Side-chain replacements in an antibody against PqqD

An acidic protein surface poses a chemical problem: carboxylates buried by a binder need partners to make up for the water they lose, while the nonpolar groups between them need close packing. The site on coenzyme PQQ synthesis protein D (PqqD) from Microbacterium presented this mixture across helices, loops and a strand. All structures and binding outcomes described here came from computational prediction, and none was measured.

Target sequence: MGHSETQQWRIADAVAWTSNSDGIVALDLESETAHPTALLGTAAFIWDELDANGPIDTEHLLRNIAMAFEVGVDEIRADVIDLLATLRDGGLATTQVSTTVG

Starting antibody Fv: VH: QVQLVQSGAEVKKPGSSVKVSCKASGGTFRDRRVSWVRQAPGQGLEWMGWINRKSGSTNYAQKFQGRVIITADESSNTAYMELNSLKSEDTAVYYCAKGGGSGDPNVIDIGIGAFDIWGQGTMVTVSS VL: DIVLTQTPLSLPVSLGDQASISCRSSQSLENYRGIHPLHWYLQKPGQSPKLLIYKVSNRASGVPDRFSGSGSGTDFTLKISRVEAEDLGVYFCSQGFPFKPVTFGAGTKLELK

A model of the two together, with the target as the first chain:
Amino acid sequence: MGHSETQQWRIADAVAWTSNSDGIVALDLESETAHPTALLGTAAFIWDELDANGPIDTEHLLRNIAMAFEVGVDEIRADVIDLLATLRDGGLATTQVSTTVG
Amino acid sequence: QVQLVQSGAEVKKPGSSVKVSCKASGGTFRDRRVSWVRQAPGQGLEWMGWINRKSGSTNYAQKFQGRVIITADESSNTAYMELNSLKSEDTAVYYCAKGGGSGDPNVIDIGIGAFDIWGQGTMVTVSS
Amino acid sequence: DIVLTQTPLSLPVSLGDQASISCRSSQSLENYRGIHPLHWYLQKPGQSPKLLIYKVSNRASGVPDRFSGSGSGTDFTLKISRVEAEDLGVYFCSQGFPFKPVTFGAGTKLELK
């Protein structure tokens, strides 16, 4: 029996956002150079998943998105991981590590 | 404004392969996806697949699965489409296209499948 | 794959006519938050396709306001209020439902009577 570590995603603590019919506008309140970021379409869905279900591990998030869009996890993995990395680089999302027993 | 410039026309024999290039120039290319779409003479448009230029992920139309390879070289802003085991039915104009990304780093979307910039097309003729 | 059915396949017009082209999807294109990734292109003879309308009703840059799009769910329409000679060519609808293969309608040829 081994332990595994999983990466969990969540919205960063200092982020403010608002939503409308087109998507999300989010801002890192601690960044001196940040501009508001618009998250449109599928990016808005992923944001709403982080808001509702975060901290959430990557595979669980992928399954939720795949179910919602009626596609396979493998079809979306690279795009979703790239999006999450973009949000982290922009200070809008962050990761934490959790330990699970396999 | 970004332009997509494709390699020149090719004449190929059945059973061979073709590799078409698509180079972005004249601006900042921020779109993650490049798609390839072909059009046989007098026919409609047929999507072949896309590549996510940042991750290298691809998605191919089932019709081309196993025959098409789409790649990208981010350092040269160039995408490539290779089609193997060519048949006469593969005679077509091949287009690369990019999604309707705004170019604005403050707008994030995975893409909506709208192609706002297309290459000029590359005629590939497959004949014996 | 999502199938798009365009009608009519050929649309003869006189210059100055109104024109209407239909695109019907095999499944609802409504995405999260009510977005419909249904797009329209014009391909003039010898040219690459050119984006006219994206997300049902948004005109692409440089597209005249005589072009309009509408619809939701499975039924979409492109309208041209007064056809000009530069509008002749083949119109394609296309869908970009997230993570699914992009597909195109068979095209509608707008041509002079």

Numbering runs sequentially along each chain rather than following an antibody scheme. Antibody residues are marked VH or VL, and unmarked residues belong to the target.

In the starting model, CDR-H3 paired backbone to backbone with the target strand at A38 and L40. CDR-H1 and CDR-H2 faced the helix carrying D79, D82 and T86, CDR-L1 reached A44, F45 and D48, and VL F99 lay against a largely nonpolar patch. Each trial was built on and compared with the baseline, the best design up to that point.

Trial 1. With VH S57H and VH I112E, the antibody was expected to be a stronger binder. Neither original residue had a steady target contact. VH H57, in CDR-H2, now packed against I81 and D82, while VH E112, in CDR-H3, lay against T42 and hydrogen-bonded to it, including to its backbone. VH D109 lost its packing on L40. Two unengaged positions had found partners, which probably explained the gain, although their shares could not be separated. Both replacements entered the baseline.

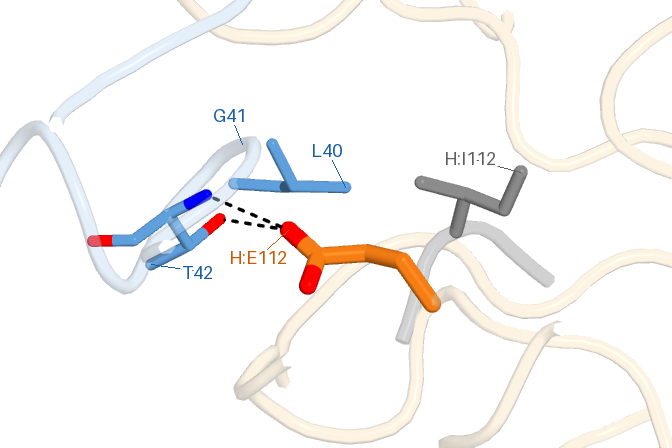
VH I112E beside target L40, G41 and T42, with the old side chain in gray, the new one in orange and target residues in blue. These views use one predicted model apiece and draw its polar contacts as dashes; some don't hold up in repeat predictions, and the text doesn't count them.

Trial 2. Combining VH E112H with VL Y32R gave what was expected to be a much weaker binder. The histidine kept none of the glutamate's contacts with T42. In CDR-L1, the tyrosine had covered G41, A44 and F45 and hydrogen-bonded to D48, whereas arginine retained only the F45 contact and formed no salt bridge with D48. A positive charge near an acid evidently did not guarantee a pairing. Either loss could have mattered, and the baseline was retained.

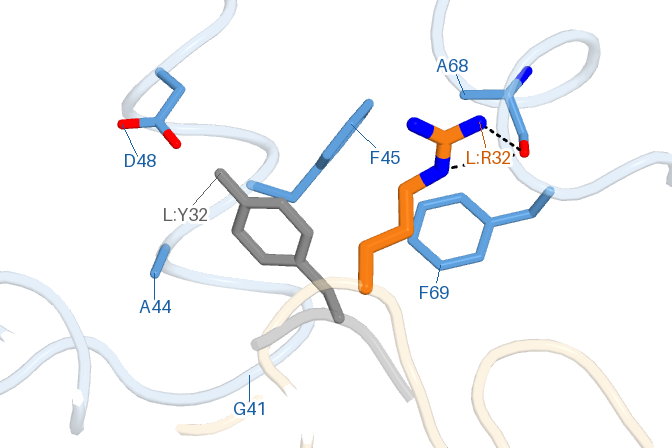
VL Y32R with target G41, A44, F45 and D48 among the surrounding residues.

Trial 3. VH D31L and VH I110T together were also expected to make a much weaker binder. VH position 31, in CDR-H1, had no steady contact with either side chain. In CDR-H3, VH I110 had packed against T42, D79 and L83. Threonine kept L83 and hydrogen-bonded to T42, but it lost D79, and both VH E112 and VL N31 lost a hydrogen bond to T42. The small polar residue may have filled the space poorly and disturbed its neighbours, though it was not tested alone. The pair was discarded.

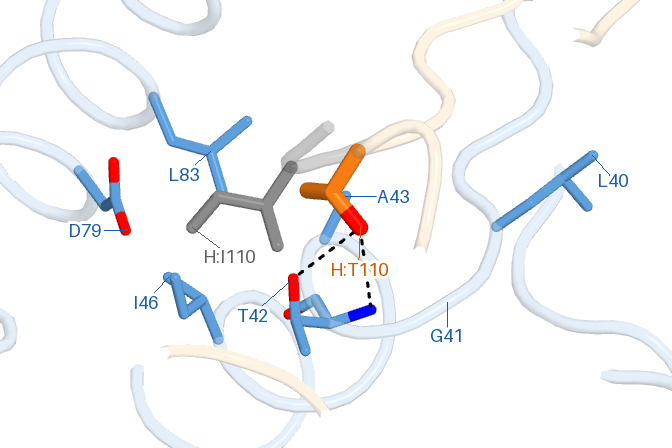
VH I110T amid target residues including T42, D79 and L83.

Trial 4. VH W50F left the antibody expected to bind about as well as the baseline. The tryptophan, in CDR-H2, had rested on A78, and the smaller phenylalanine only grazed D79. The large indole ring therefore seemed to contribute little that phenylalanine could not. With no gain, tryptophan stayed.

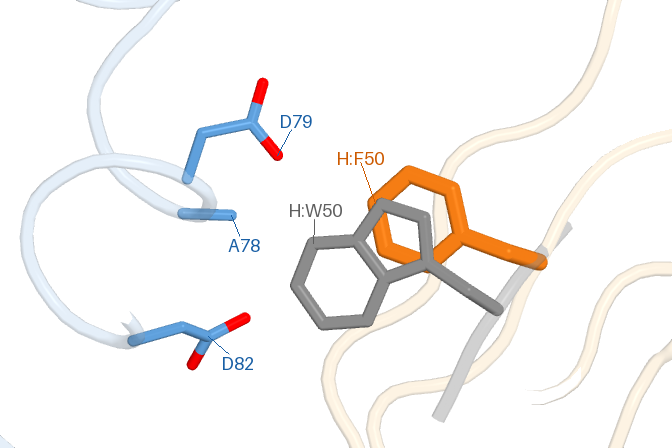
VH W50F near target A78, D79 and D82.

Trial 5. The single replacement VH R33F was expected to yield a weaker binder. This CDR-H1 arginine had formed salt bridges with D79 and D82. Phenylalanine packed on D79 but offered neither carboxylate a countercharge. Neighbouring VH R32 picked up a salt bridge to D82 and a hydrogen bond to T86, apparently without making up the loss. The result suggested that this acidic pair favored a cation at VH position 33, and the arginine was kept.

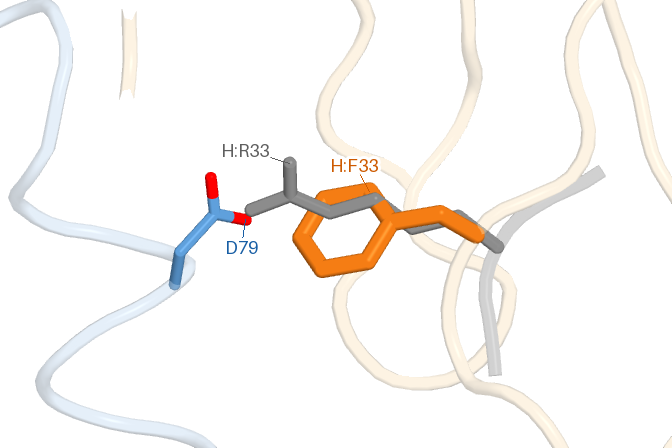
VH R33F beside target D79, with the old binder laid onto the new pose.

Trial 6. When VH D31Y was paired with VH R33G, a much weaker binder was expected. The tyrosine gained packing on T86 where aspartate had made no steady contact, but glycine gave up both salt bridges. VH N52 also lost its packing on D82, and VH I110 its packing on D79. Removing the arginine was the likelier cause given trial 5, although the tyrosine's own effect remained unknown. Neither replacement was adopted.

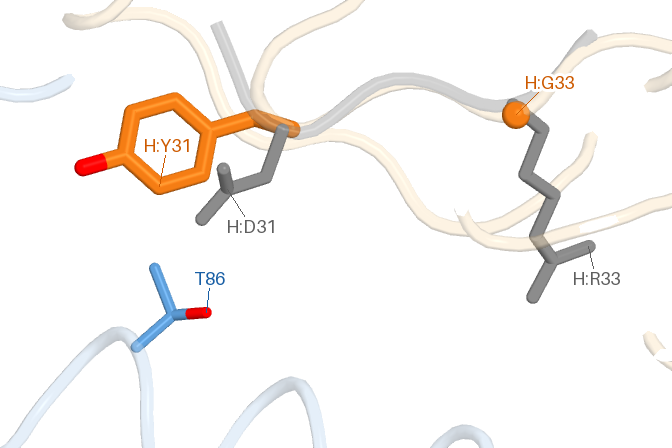
VH D31Y and VH R33G with target T86, the old binder laid onto the new pose.

Trial 7. VL N31D was expected to make the antibody a weaker binder. The CDR-L1 asparagine had hydrogen-bonded to T42, while aspartate merely brushed G41. The two side chains are almost the same shape, but aspartate lacks the amide's hydrogen-bond donor and carries a negative charge. That charge may have been unwelcome close to T42, which the acidic VH E112 already engaged. Asparagine remained.

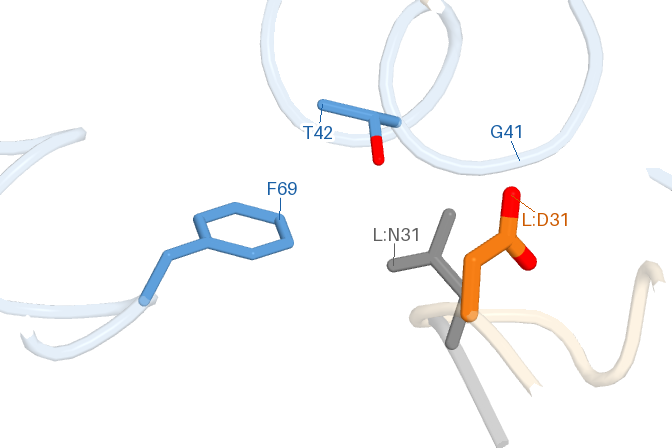
VL N31D near target G41, T42 and F69.

Trial 8. The variant carrying VH N59I and VL I35T was likewise expected to be a weaker binder. Both positions lay at the fringe of the interface. VH N59, in CDR-H2, lost its faint contact with D79 on becoming isoleucine, and VL position 35, in CDR-L1, went from skimming G41 to skimming D22 and G41. Elsewhere, small gains and losses were mixed. The contacts did not explain the decline, and the baseline stood.

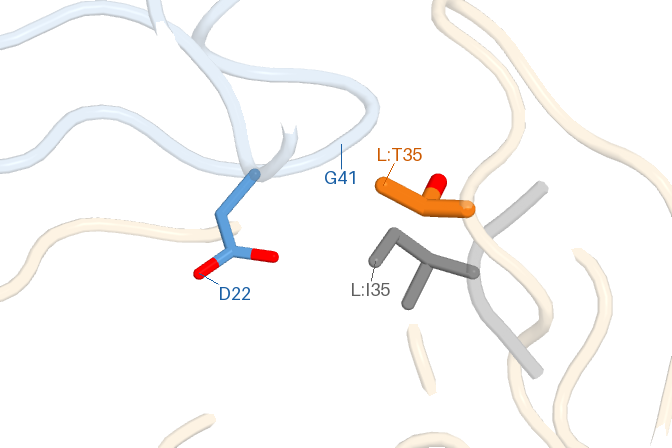
VL I35T near target D22 and G41.

Trial 9. After VH W50H and VL R33T, the expectation was a binder of roughly unchanged strength. Histidine traded the packing on A78 for a glancing contact with D79, much as phenylalanine had. The CDR-L1 arginine had formed a salt bridge with D48, hydrogen-bonded to the N20 backbone and packed on G23 and A44, whereas threonine packed only on G41. VL N31 also lost its bond to T42, while VH R32 gained one to T86. Unless the effects offset each other, the VL R33 contacts were worth less than they appeared, and the lost bond alone was unlikely to explain trial 7. The pair was not carried forward.

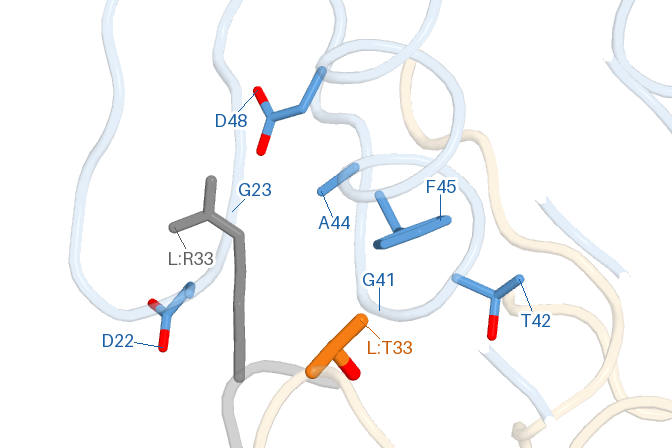
VL R33T with target residues including G23, G41, A44 and D48.

Trial 10. For VL F99V, a much weaker binder was expected. The CDR-L3 phenylalanine had packed against T42, I65, F69, I76, D79 and V80. With valine, the complex could not be modelled reliably, so no new contacts could be assigned. Valine is nonpolar but short, and probably could not span this broad patch. Phenylalanine was retained.

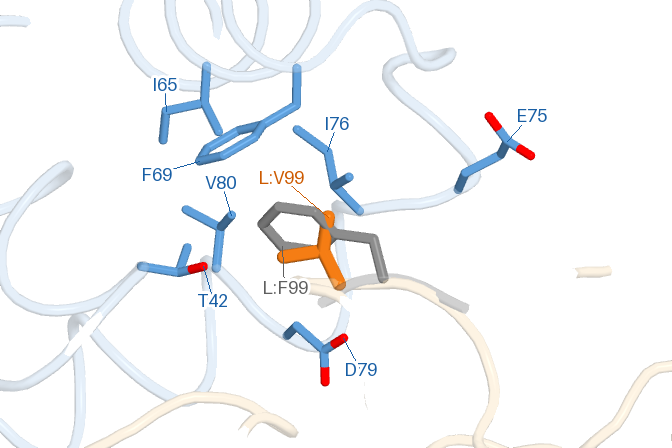
VL F99V among target residues including I65, F69, I76 and V80.

Trial 11. VH S55I produced what was expected to be a stronger binder. The CDR-H2 serine had hydrogen-bonded to D82, and isoleucine instead packed on A85 and T86, further along the helix. Nearby, VH N52 gained a hydrogen bond to T86 and VH K54 a salt bridge with D89, while VH N106 added a backbone bond to P36. Covering the methyl groups of A85 and T86 seemingly helped seat the loop, outweighing the lost serine bond. This design became the baseline.

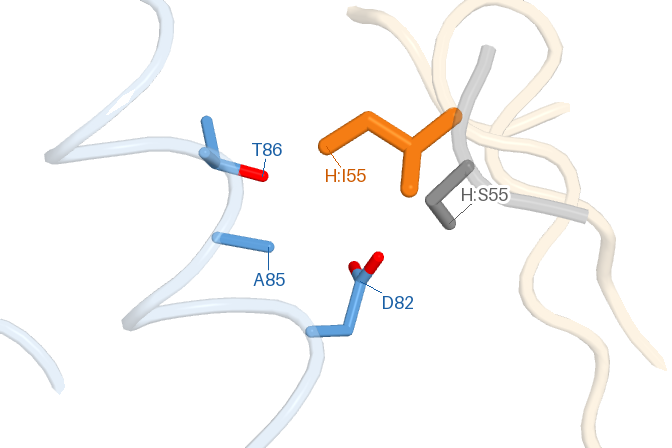
VH S55I beside target D82, A85 and T86.

Trial 12. Two CDR-H3 replacements, VH N106I and VH I110L, were together expected to give a stronger binder. VH I106 preserved the backbone bonds to P36 and A38 and moved its packing from T37 to H35, against which VH R30 now also packed. VH L110 held T42, D79 and L83 and additionally reached A43. A few contacts were lost, including VH W50 with D79. Leucine may have fitted the space better while keeping the nonpolar bulk that threonine lacked, but neither replacement was isolated. Both joined the baseline.

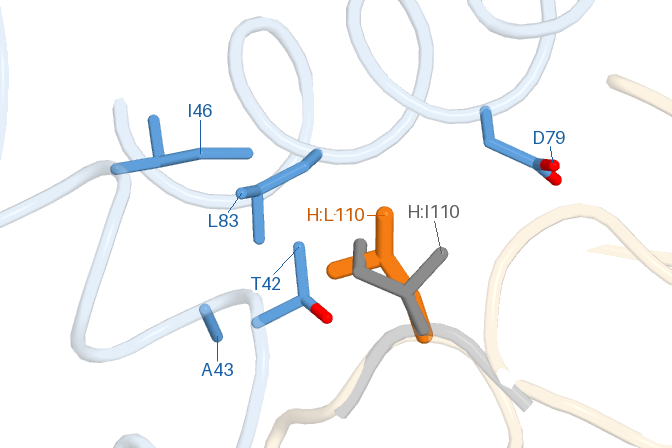
VH I110L among target T42, A43, I46, D79 and L83.

Trial 13. With VH R30N, the antibody was expected to be neither a stronger nor a weaker binder. The CDR-H1 arginine had packed on H35 and hydrogen-bonded to it. Asparagine made no steady contact, and VH I106 lost H35 as well. Contacts with this loop residue thus appeared to add little. The baseline was unchanged.

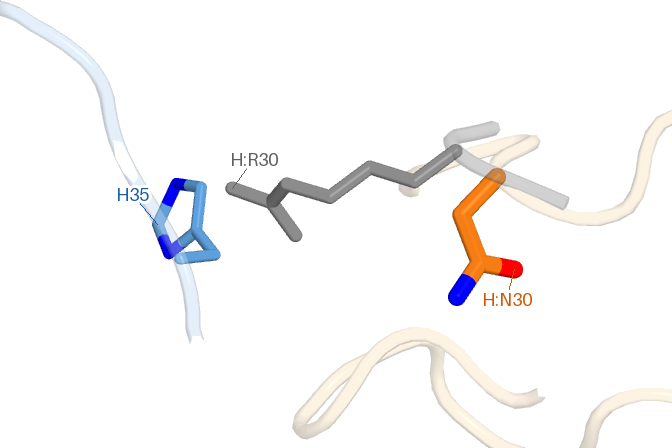
VH R30N near target H35.

Trial 14. A much weaker binder was expected from VH R33T combined with VH I55V. Threonine lost the arginine's salt bridge with D82. Valine, one carbon shorter than isoleucine, no longer packed on A85 and T86 and had only marginal contact with D82. The bond from VH N52 to T86 also disappeared. Both replacements loosened contact with the same helix, consistent with trials 5 and 11, but their costs could not be apportioned. Both were dropped.

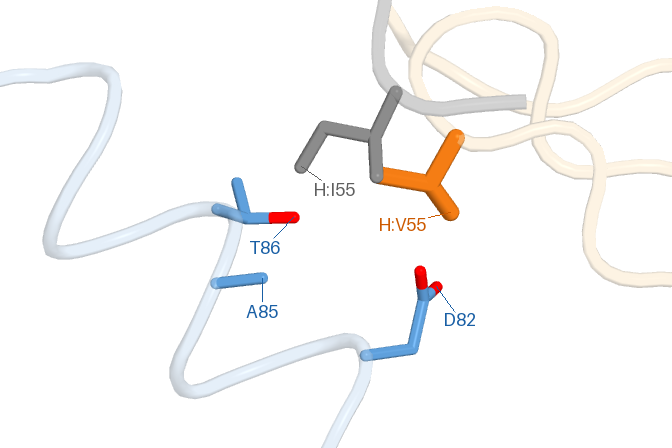
VH I55V beside target D82, A85 and T86.

Trial 15. VL F99R was expected to result in a much weaker binder. As with valine, the ring's packing gave way to a complex with no dependable predicted arrangement. Although E75 and D79 lay nearby, arginine would have brought a charge toward I65, F69, I76 and V80. Together, the two variants suggested that this position needed both size and nonpolar character. VL F99 stayed.

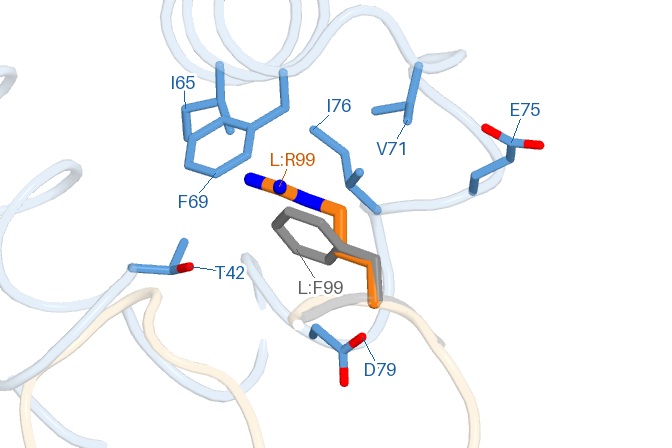
VL F99R near target residues including I65, F69, E75 and D79, with the variant laid onto the earlier design's pose.

Trial 16. Introducing VH K54P with VH I108S led to the expectation of a much weaker binder. The lysine had paired with D89, and the isoleucine had packed on T37, L39 and T86 while its backbone bonded to A38 and L40. The variant's placement on the target was too uncertain to interpret. Proline removed a charge and may have distorted CDR-H2, while serine removed nonpolar bulk that probably supported the CDR-H3 strand pairing. Either could have been responsible, and neither was kept.

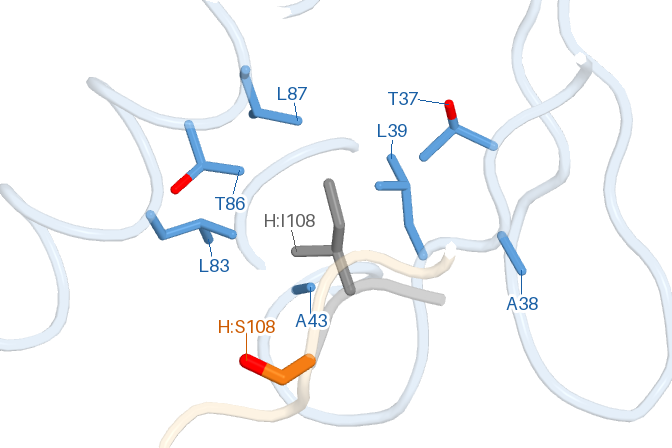
VH I108S among target residues including T37, A38, L39 and T86.

Trial 17. VH N59M together with VL Y32F was expected to be a much weaker binder than the baseline. Methionine lost the asparagine's slight contact with D79. Phenylalanine kept F45 and gained A68, but lost A44 and, lacking a hydroxyl, the hydrogen bond to D48. Across the interface, VH R33 lost its salt bridge with D82 as VH R32 switched from D89 to D82. The missing hydroxyl was a plausible cause, as in trial 2, but VH N59 had also been replaced in the weaker variant of trial 8. The baseline was retained.

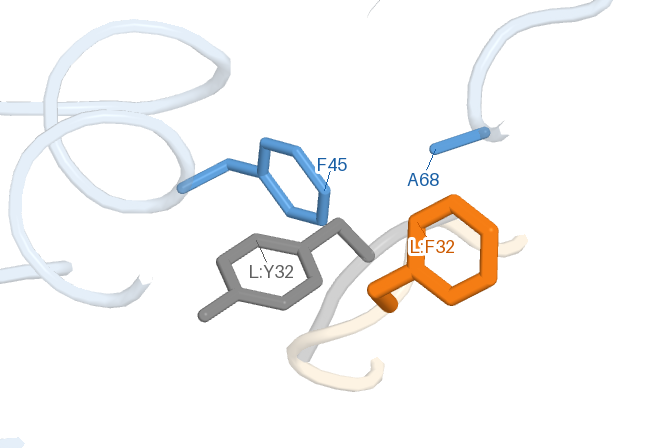
VL Y32F beside target F45 and A68, with the old binder laid onto the new pose.

The best design overall came from trial 12 and carried VH S55I, VH S57H, VH N106I, VH I110L and VH I112E, with VL unchanged. It was expected to be a much stronger binder than the starting antibody, and its interface was modelled with confidence.

Final design: VH: QVQLVQSGAEVKKPGSSVKVSCKASGGTFRDRRVSWVRQAPGQGLEWMGWINRKIGHTNYAQKFQGRVIITADESSNTAYMELNSLKSEDTAVYYCAKGGGSGDPIVIDLGEGAFDIWGQGTMVTVSS VL: DIVLTQTPLSLPVSLGDQASISCRSSQSLENYRGIHPLHWYLQKPGQSPKLLIYKVSNRASGVPDRFSGSGSGTDFTLKISRVEAEDLGVYFCSQGFPFKPVTFGAGTKLELK

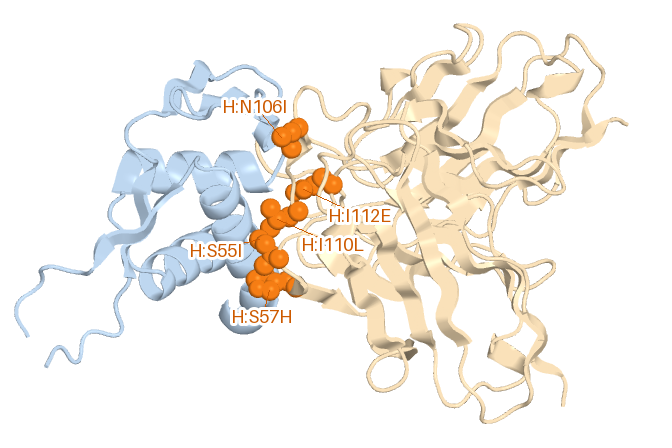
The whole final complex, with the target in pale blue, the binder in pale orange and side chains that differ from the start as orange spheres.

Against this target, the predictions favored a large nonpolar ring at VL 99 for the patch around I65, F69, I76 and V80, arginine at VH 33 facing the D79 and D82 region, and isoleucine at VH 55 over A85 and T86. Single replacements supported these preferences, along with a neutral amide at VL 31. Paired replacements pointed less firmly to bulky aliphatic residues at VH 108 and VH 110 beside the CDR-H3 strand pairing, glutamate at VH 112 for T42, histidine at VH 57 for I81 and D82, and tyrosine at VL 32 for F45 and D48. VH 30, VH 50 and possibly VL 33 tolerated the changes tried. The predictions argued against shrinking the nonpolar anchors, removing the VH 33 charge, putting an acid at VL 31, or introducing arginine at VL 32 or VL 99 simply because target acids lay nearby.